Engineer: The target is a response regulator from Burkholderia glumae: MNGQRTWICSGRKFSRAAARPVKVLVVDDDSDSADVAVIYLALMGIEARANKSSRETLAEFRLFAPDVVLLDINMPDLNGFDVARWLRGSTPAQNTVIVAYTCEAWEEIEACAVDAGFDGYFQKASEPALLVRFLKGYEKAGSVDER
The starting antibody Fv is: VH: EVQLVQSGAEVKKPGASVKVSCKASGYTNKWSSFYWVRQAPGQGLEWIGEISQYNGNTNFNEKFKSRATLTVDTSTSTAYLELSSLRSEDTAVYYCARDSSLAYWGQGTLVTVSS VL: DIQMTQSPSSLSASVGDRVTITCKASQNVYNVLAWFQQKPGKAPKGLIRSAKTLLSGVPSRFSGSGSGTDFTLTISSLQPEDFATYYCQQNFELPTTFGQGTKVEIK

Predicted structure:
């Protein structure tokens, strides 16, 4: 069972039209970490963008309209819990999956993450192949073609 | 229960410095910042700056950047605002707050600067 | 800097009245707007975050609406304890800025 460094903490799913790739926004002030994640996701057929400013996340979210946001916790201006609360207060984000993507241990962040509306947790040091599998678990099966 | 308890009122002369403390208890989000806001008598609210409890990063209102110093003692969950080169127009109630939406506020510290 | 302008500057109302306060931002702040209540001689108290989300312990007669540049705080049935000055705040862009306040007086 490869879920040791991951947690699912909600039943929220995303859906998409079958013709387009899954869209992932990576929010992380560490540009090297964000860029590596974006490159890997792109190799796996996922459309990904990096956003390195916690305050600009709402603007980028509305422009990009991601299915999933990978959101770092420890950021210099606004922390990931603040950003998640802002996203959840936005009507377009109701079906968007928000995943804590961080070096912080789950037991340290769990209460704040659940309160802020995170749907899951993926520890940054984990294998990249696990990330793609983890994110695919949030996709609503079979419902994409109904619209 | 979240509580922010600030140090007591101060009376200072122009040119002096003041250091206001803010001790937080019952607050679980250690990644959030301490925010400092002041209110001159009969006036509105003015943001001074903020400091992250987690990593010590600061942001300042440019108006105060050259005179304000923000620090935090993580072991006691206590933030400090030091404002130097005081002027009479610095007379105000100084507040600390927590969360980016300023959900929790201290009771305020009156700083009076008079010649 | 983003200027926050509140309307009205003051108002008088009777207990039981529906009270509406507006806040306009000079630029799009999305939903990054908070509302506060300040009673005379007291520290401000948070009411609403993210334009619409009521903070814990705040009576349900308070509500927030709006996004972008136009925001509203509503008190559905004014109570004697609601005599206070109300402020809005944007934190979308630094420096975070406040409206000038709206004083609510009860007749």
């Amino acid at each position: 069972m490869n879920g040791q460094r991951t947690w699912i903490c909600s039943g929220r799913k995303f859906s998409r039209a079958a013709a387009r790739p899954v869209k992932v926004l990576v929010v992380d002030d560490d540009s090297d970490s964000a860029d590596v994640a974006v490159i890997y996701l792109a190799l796996m057929g996922i459309e990904a963008r990096a956003n390195k400013s916690s305050r600009e996340t709402l603007a980028e979210f509305r422009l990009f309209a991601p299915d999933v946001v990978l959101l770092d916790i420890n950021m210099p201006d606004l922390n990931g819990f603040d950003v998640a609360r802002w996203l959840r207060g936005s009507t377009p984000a109701q079906n968007t999956v928000i995943v804590a993507y961080t070096c912080e241990a789950w037991e340290e962040i769990e209460a704040c993450a659940v309160d802020a509306g995170f749907d899951g947790y993926f520890q940054k040091a984990s294998e990249p192949a696990l990330l793609v599998r983890f994110l695919k678990g949030y996709e609503k099966a079979g419902s994409v073609d109904e619209r | 229960e979240v509580q922010l308890v600030q140090s007591g009122a101060e009376v200072k002369k122009p040119g002096a410095s003041v250091k206001v403390s803010c001790k937080a208890s019952g607050y679980t989000n250690k990644w959030s910042s301490f925010y400092w806001v002041r209110q001159a008598p009969g006036q509105g609210l003015e943001w001074i700056g903020e400091i992250s409890q987690y990593n010590g990063n600061t942001n300042f209102n440019e108006k105060f950047k050259s005179r304000a110093t923000l620090t935090v003692d993580t072991s006691t969950s206590t933030a400090y605002l030091e404002l130097s080169s005081l002027r009479s127009e610095d007379t105000a109630v100084y507040y600390c707050a927590r969360d980016s939406s300023l959900a929790y506020w201290g009771q305020g510290t009156l700083v009076t600067v008079s010649s | 800097d983003i200027q926050m302008t509140q309307s009205p500057s003051s108002l008088s109302a009777s207990v039981g009245d529906r009270v509406t306060i507006t806040c306009k931002a000079s630029q799009n702040v999305y939903n990054v707007l908070a509302w506060f209540q300040q009673k005379p001689g007291k520290a401000p108290k948070g009411l609403i975050r993210s334009a619409k989300t009521l903070l814990s312990g705040v009576p349900s007669r308070f509500s927030g609406s709006g996004s972008g540049t136009d925001f509203t705080l509503t008190i559905s049935s004014l109570q004697p304890e609601d005599f206070a000055t109300y402020y809005c705040q944007q934190n979308f862009e630094l420096p975070t800025t406040f409206g000038q306040g709206t004083k609510v007086e009860i007749k």

Analyst: All structures and binding effects here are computed rather than measured, and could be mistaken.

Engineer: Numbering sequentially along each chain, the first trial makes HC N29→H, Y35→T and S100→R. On the target, N29 rests against C112, Y35 grazes L78, and S100 hydrogen-bonds to D82. Does this sacrifice predicted binding strength?

Analyst: Yes, a great deal, so the starting design remains the template. No reliable binding position emerges. Arginine may be too bulky at HC 100, but any of the changes could be responsible.

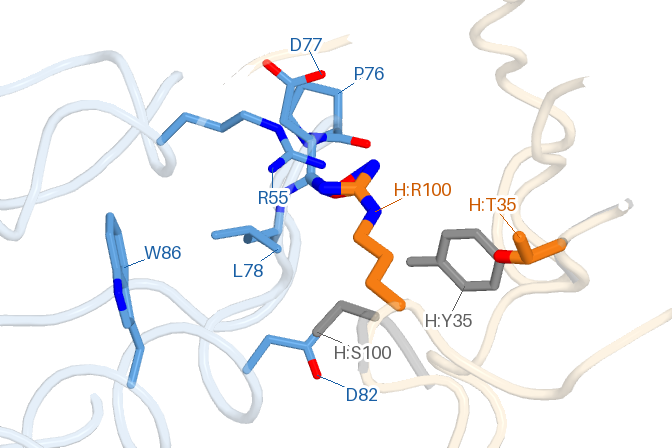
HC S100→R and Y35→T near target L78, D82 and W86, with old side chains gray, new ones orange and target residues blue. Each close-up shows one of several predicted models, with close polar atoms joined by dashes; a bond that most other predictions lack is treated as absent in the text.

Engineer: Next come LC Y30→W, N91→Y and L94→H. Y30 lies against target L58, A59 and R62, while N91 hydrogen-bonds to target R55 and L94 leans on it. Is this predicted to strengthen or weaken binding?

Analyst: To weaken it sharply, leaving the placement uncertain. Larger rings may crowd this target helix.

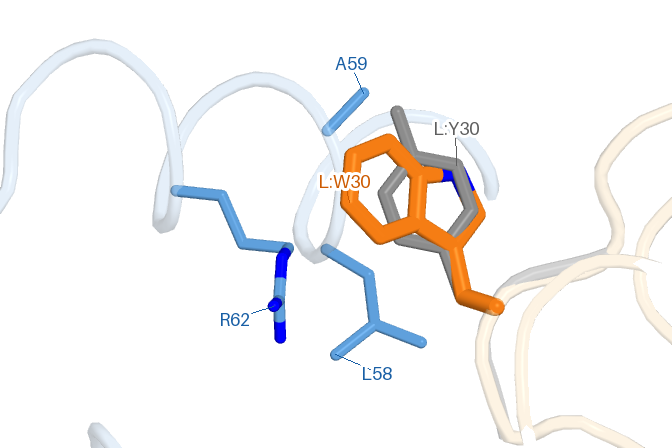
LC Y30→W, overlaid on the earlier pose, beside target L58, A59 and R62.

Engineer: Take HC S100→A alone, in place of the serine bonded to target D82. Does it retain less predicted affinity than the template?

Analyst: No, it holds more and becomes the template. Alanine loses the hydrogen bond but nestles against target D82 and W86. A small nonpolar group probably suits this spot better than a hydroxyl, which is costly to strip of water.

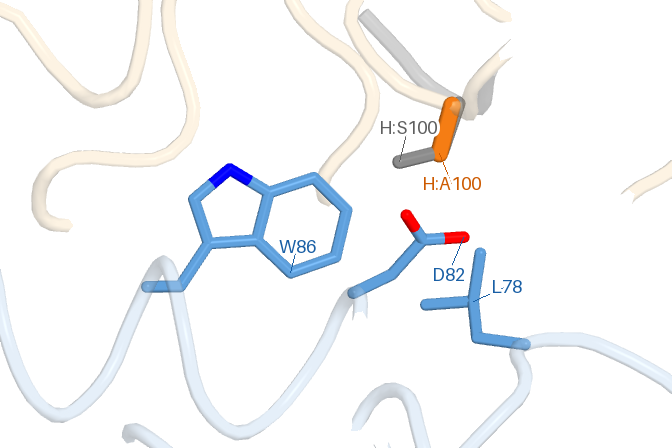
HC S100→A with target L78, D82 and W86.

Engineer: Now HC W31→S, HC Y54→M and LC N91→D. W31 spreads across target I73, N74, N79, F81, E104, E108 and I109. Y54 touches target N74 and hydrogen-bonds to E104, and N91 holds target R55. What is your verdict?

Analyst: Very unfavourable; predicted binding plunges, with no dependable model of the complex. Serine cannot cover the tryptophan's largely hydrophobic patch, which makes it the likeliest cause, though it is not isolated.

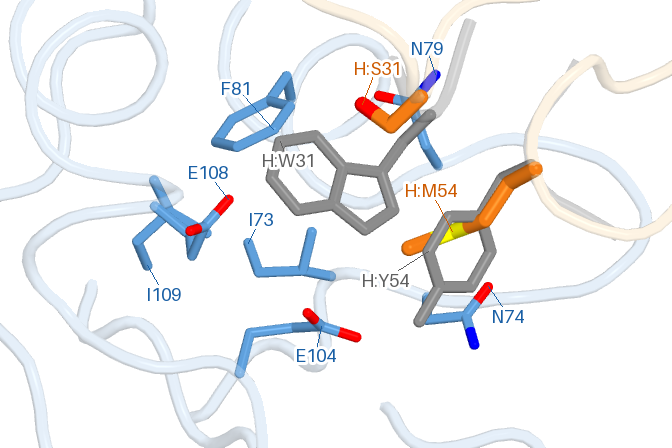
HC W31→S and Y54→M, overlaid on the earlier pose, near target I73, N74, F81, E104 and I109.

Engineer: HC N29 touches target F81 and C112, and LC V32 touches target W86. Does HC N29→D with LC V32→T show enhanced affinity?

Analyst: No, predicted affinity is greatly diminished. T32 still meets W86, but D29 only skims its partners, and HC W31 loses target E108. A negative charge near that glutamate, or a hydroxyl against the tryptophan, could be the cost.

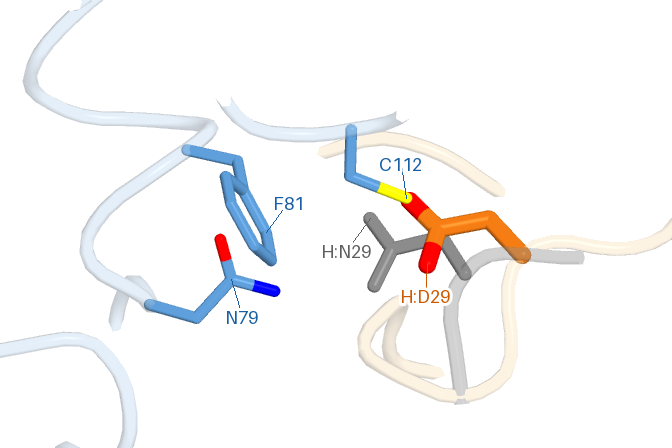
HC N29→D beside target N79, F81 and C112.

Engineer: HC N57 sits against target P76 and hydrogen-bonds to its backbone, while HC A100 meets target D82 and W86. Does N57→L with A100→Q sacrifice strength?

Analyst: Yes, heavily in the prediction, and the binder finds no convincing fit. Like the arginine earlier, glutamine may overfill position 100, although leucine also removes a hydrogen bond.

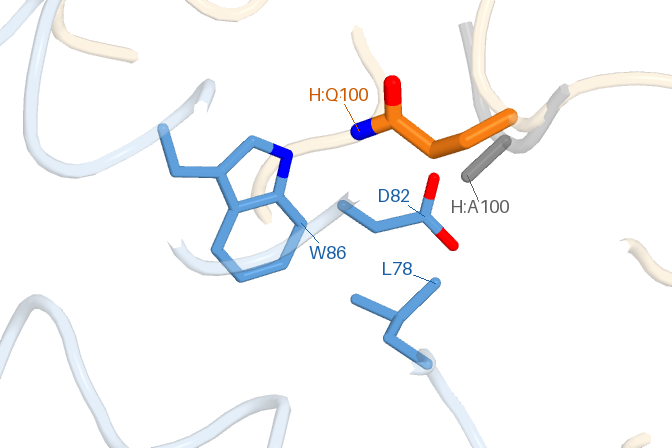
HC A100→Q with target L78, D82 and W86.

Engineer: Consider HC Y54→E, HC N55→V and LC V32→Y. Y54 engages target N74 and E104, N55 brushes target N74 and P76, and V32 rests on target W86. Stronger or weaker?

Analyst: Predicted to be far weaker, with the binding arrangement unresolved. Glutamate could repel target E104, and tyrosine may not fit where valine does.

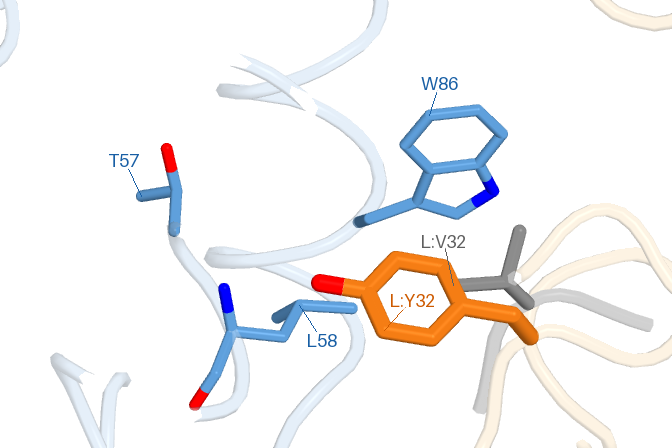
LC V32→Y, overlaid on the earlier pose, near target T57, L58 and W86.

Engineer: What about HC Y54→K with HC N57→Y? The old residues hydrogen-bond to target E104 and the P76 backbone, respectively. Is less affinity retained?

Analyst: No, predicted affinity rises, and the pair joins the template. Y57 lies along target P76 and D77, K54 only lightly contacts target N74 and E104, and HC W31 gains a hydrogen bond to E104. A ring against proline and a positive charge near glutamate both plausibly help, but their shares are unknown.

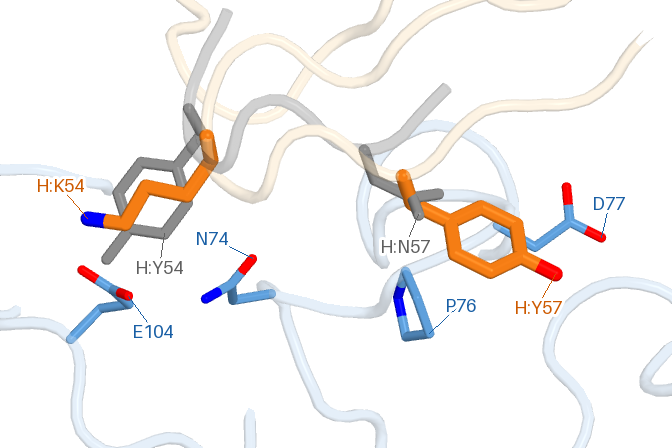
HC N57→Y and Y54→K with target N74, P76, D77 and E104.

Engineer: Next are HC S52→Q, LC N31→H and LC E93→K. S52 has no lasting target contact, N31 hydrogen-bonds to the backbone of target W86 and G89, and E93 grazes target R55. Your verdict?

Analyst: Neutral; predicted binding is about flat, so the template stands. Q52 bonds to the backbone of target M75 and P76, while K93 still only grazes R55. H31 keeps the W86 bond and touches target L58, G89 and S90, but loses the G89 bond, and HC W31 loses its bond to target E104. Gains and losses may cancel.

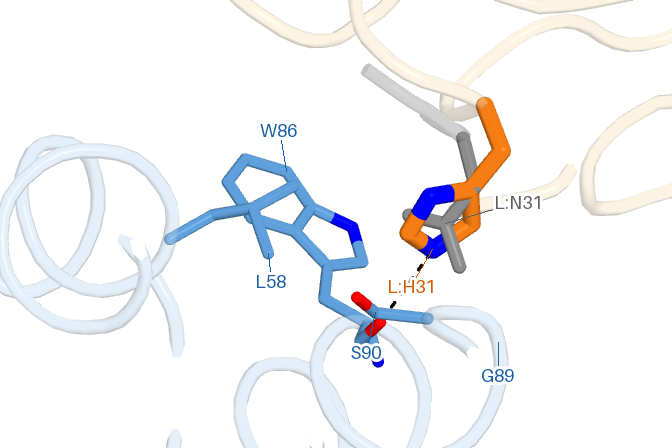
LC N31→H among target L58, W86, G89 and S90.

Engineer: Suppose HC S52→Q and LC E93→K come with HC N55→S instead. In the template, N55 hydrogen-bonds to target N74. Is affinity enhanced?

Analyst: Yes, it is predicted to be, and these changes enter the template. Q52 bonds to the backbone of target M75 and D77 and rests against P76. S55 lets go of the target and K93 stays marginal. HC K54 gains a salt bridge to target E104 and HC W31 a backbone bond to N79, though HC A100 loses W86. Glutamine's reach probably helps, but given the previous trial, taking HC S55 or keeping LC N31 also seems to matter.

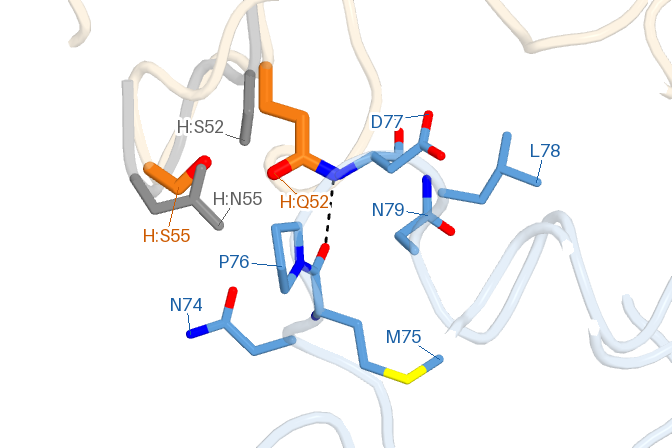
HC S52→Q and N55→S beside the target loop from N74 to N79.

Engineer: LC T53 makes no consistent target contact. Does T53→I sacrifice strength?

Analyst: No, predicted strength is roughly preserved, and the template is unchanged. Isoleucine just reaches target G89, while LC N31 loses its bond to the target W86 backbone. This edge position seems to offer little surface to bury.

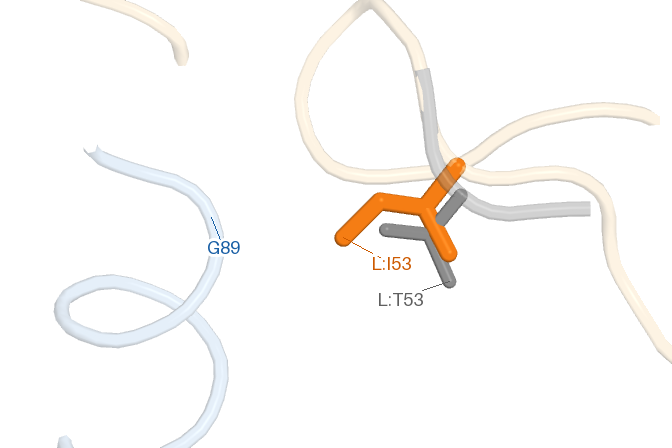
LC T53→I near target G89.

Engineer: Now pair LC T53→I with LC F92→L, where phenylalanine skims target R55, A59 and W86. Does that strengthen or weaken binding?

Analyst: Neither; predicted binding stays about the same, and neither change is kept. L92 settles against W86, but HC W31 loses its bond to target E104. The ring at LC 92 appears dispensable.

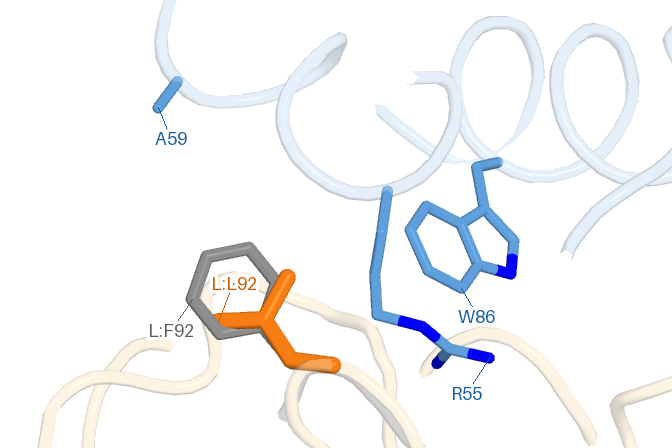
LC F92→L with target R55, A59 and W86.

Engineer: Take LC Y30→H, R49→K and S50→G. Y30 covers target L58, A59 and R62, framework R49 lies against target R85 despite their like charges, and S50 brushes target R85, W86 and G89. Is less affinity retained?

Analyst: Yes, less is predicted, so these are dropped. H30 no longer reaches R62, K49 and G50 lose steady contact, and several HC contacts shift. Smaller side chains probably leave this surface less well covered.

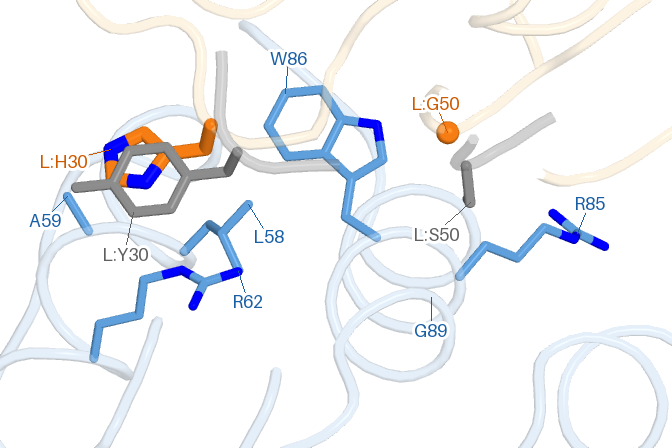
LC Y30→H and S50→G near target L58, A59, R62, R85, W86 and G89.

Engineer: LC L94 leans on target R55. What verdict would you give L94→W?

Analyst: Unfavourable; predicted binding goes down, and leucine stays. Tryptophan touches target R55 and D77, but HC Y57 and N59 both lose D77, and HC W31 loses its backbone bond to target N79. The large ring seems to displace useful neighbours.

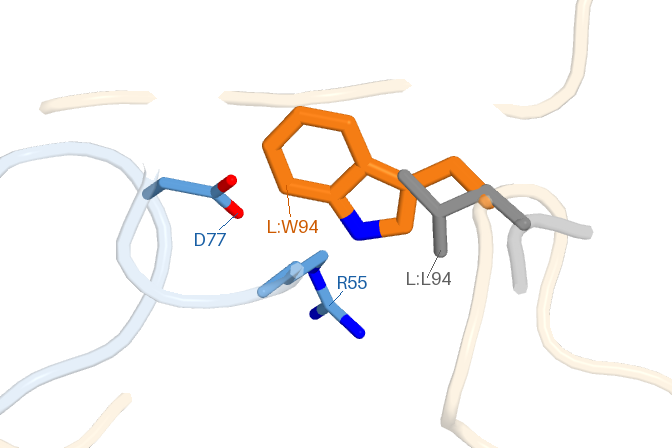
LC L94→W with target R55 and D77.

Engineer: Which design comes out best overall?

Analyst: The one with HC S52→Q, Y54→K, N55→S, N57→Y and S100→A, plus LC E93→K. It is predicted to bind far better than the start, with a confidently modelled interface: VH: EVQLVQSGAEVKKPGASVKVSCKASGYTNKWSSFYWVRQAPGQGLEWIGEIQQKSGYTNFNEKFKSRATLTVDTSTSTAYLELSSLRSEDTAVYYCARDASLAYWGQGTLVTVSS VL: DIQMTQSPSSLSASVGDRVTITCKASQNVYNVLAWFQQKPGKAPKGLIRSAKTLLSGVPSRFSGSGSGTDFTLTISSLQPEDFATYYCQQNFKLPTTFGQGTKVEIK

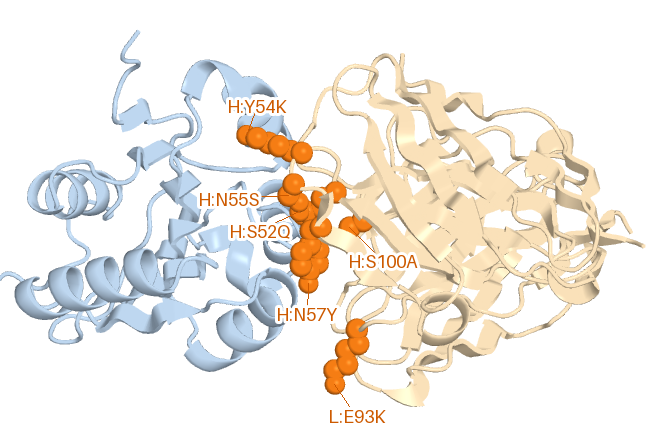
The final complex, with the target pale blue, the binder pale orange and changed side chains as orange spheres.

Engineer: What does this target want from a binder?

Analyst: The predictions favor a large aromatic at HC 31 over target I73, F81 and I109, with lysines at HC 30 and 54 pairing with target E108 and E104. Along the target's M75 to D77 loop, they favor glutamine at HC 52 and asparagine at HC 59 for hydrogen bonds, and tyrosine at HC 57 for cover. HC 100 does best small and nonpolar beside target D82. The target's helical surface suits LC Y30 against L58, A59 and R62, LC V32 against W86, and LC N91 and L94 at R55.

They argue against tryptophan at LC 94. Less certainly, since these changes come in groups, they argue against shrinking HC W31 or LC Y30, long side chains at HC 100, and acids at HC 29 or 54 near the target's glutamates.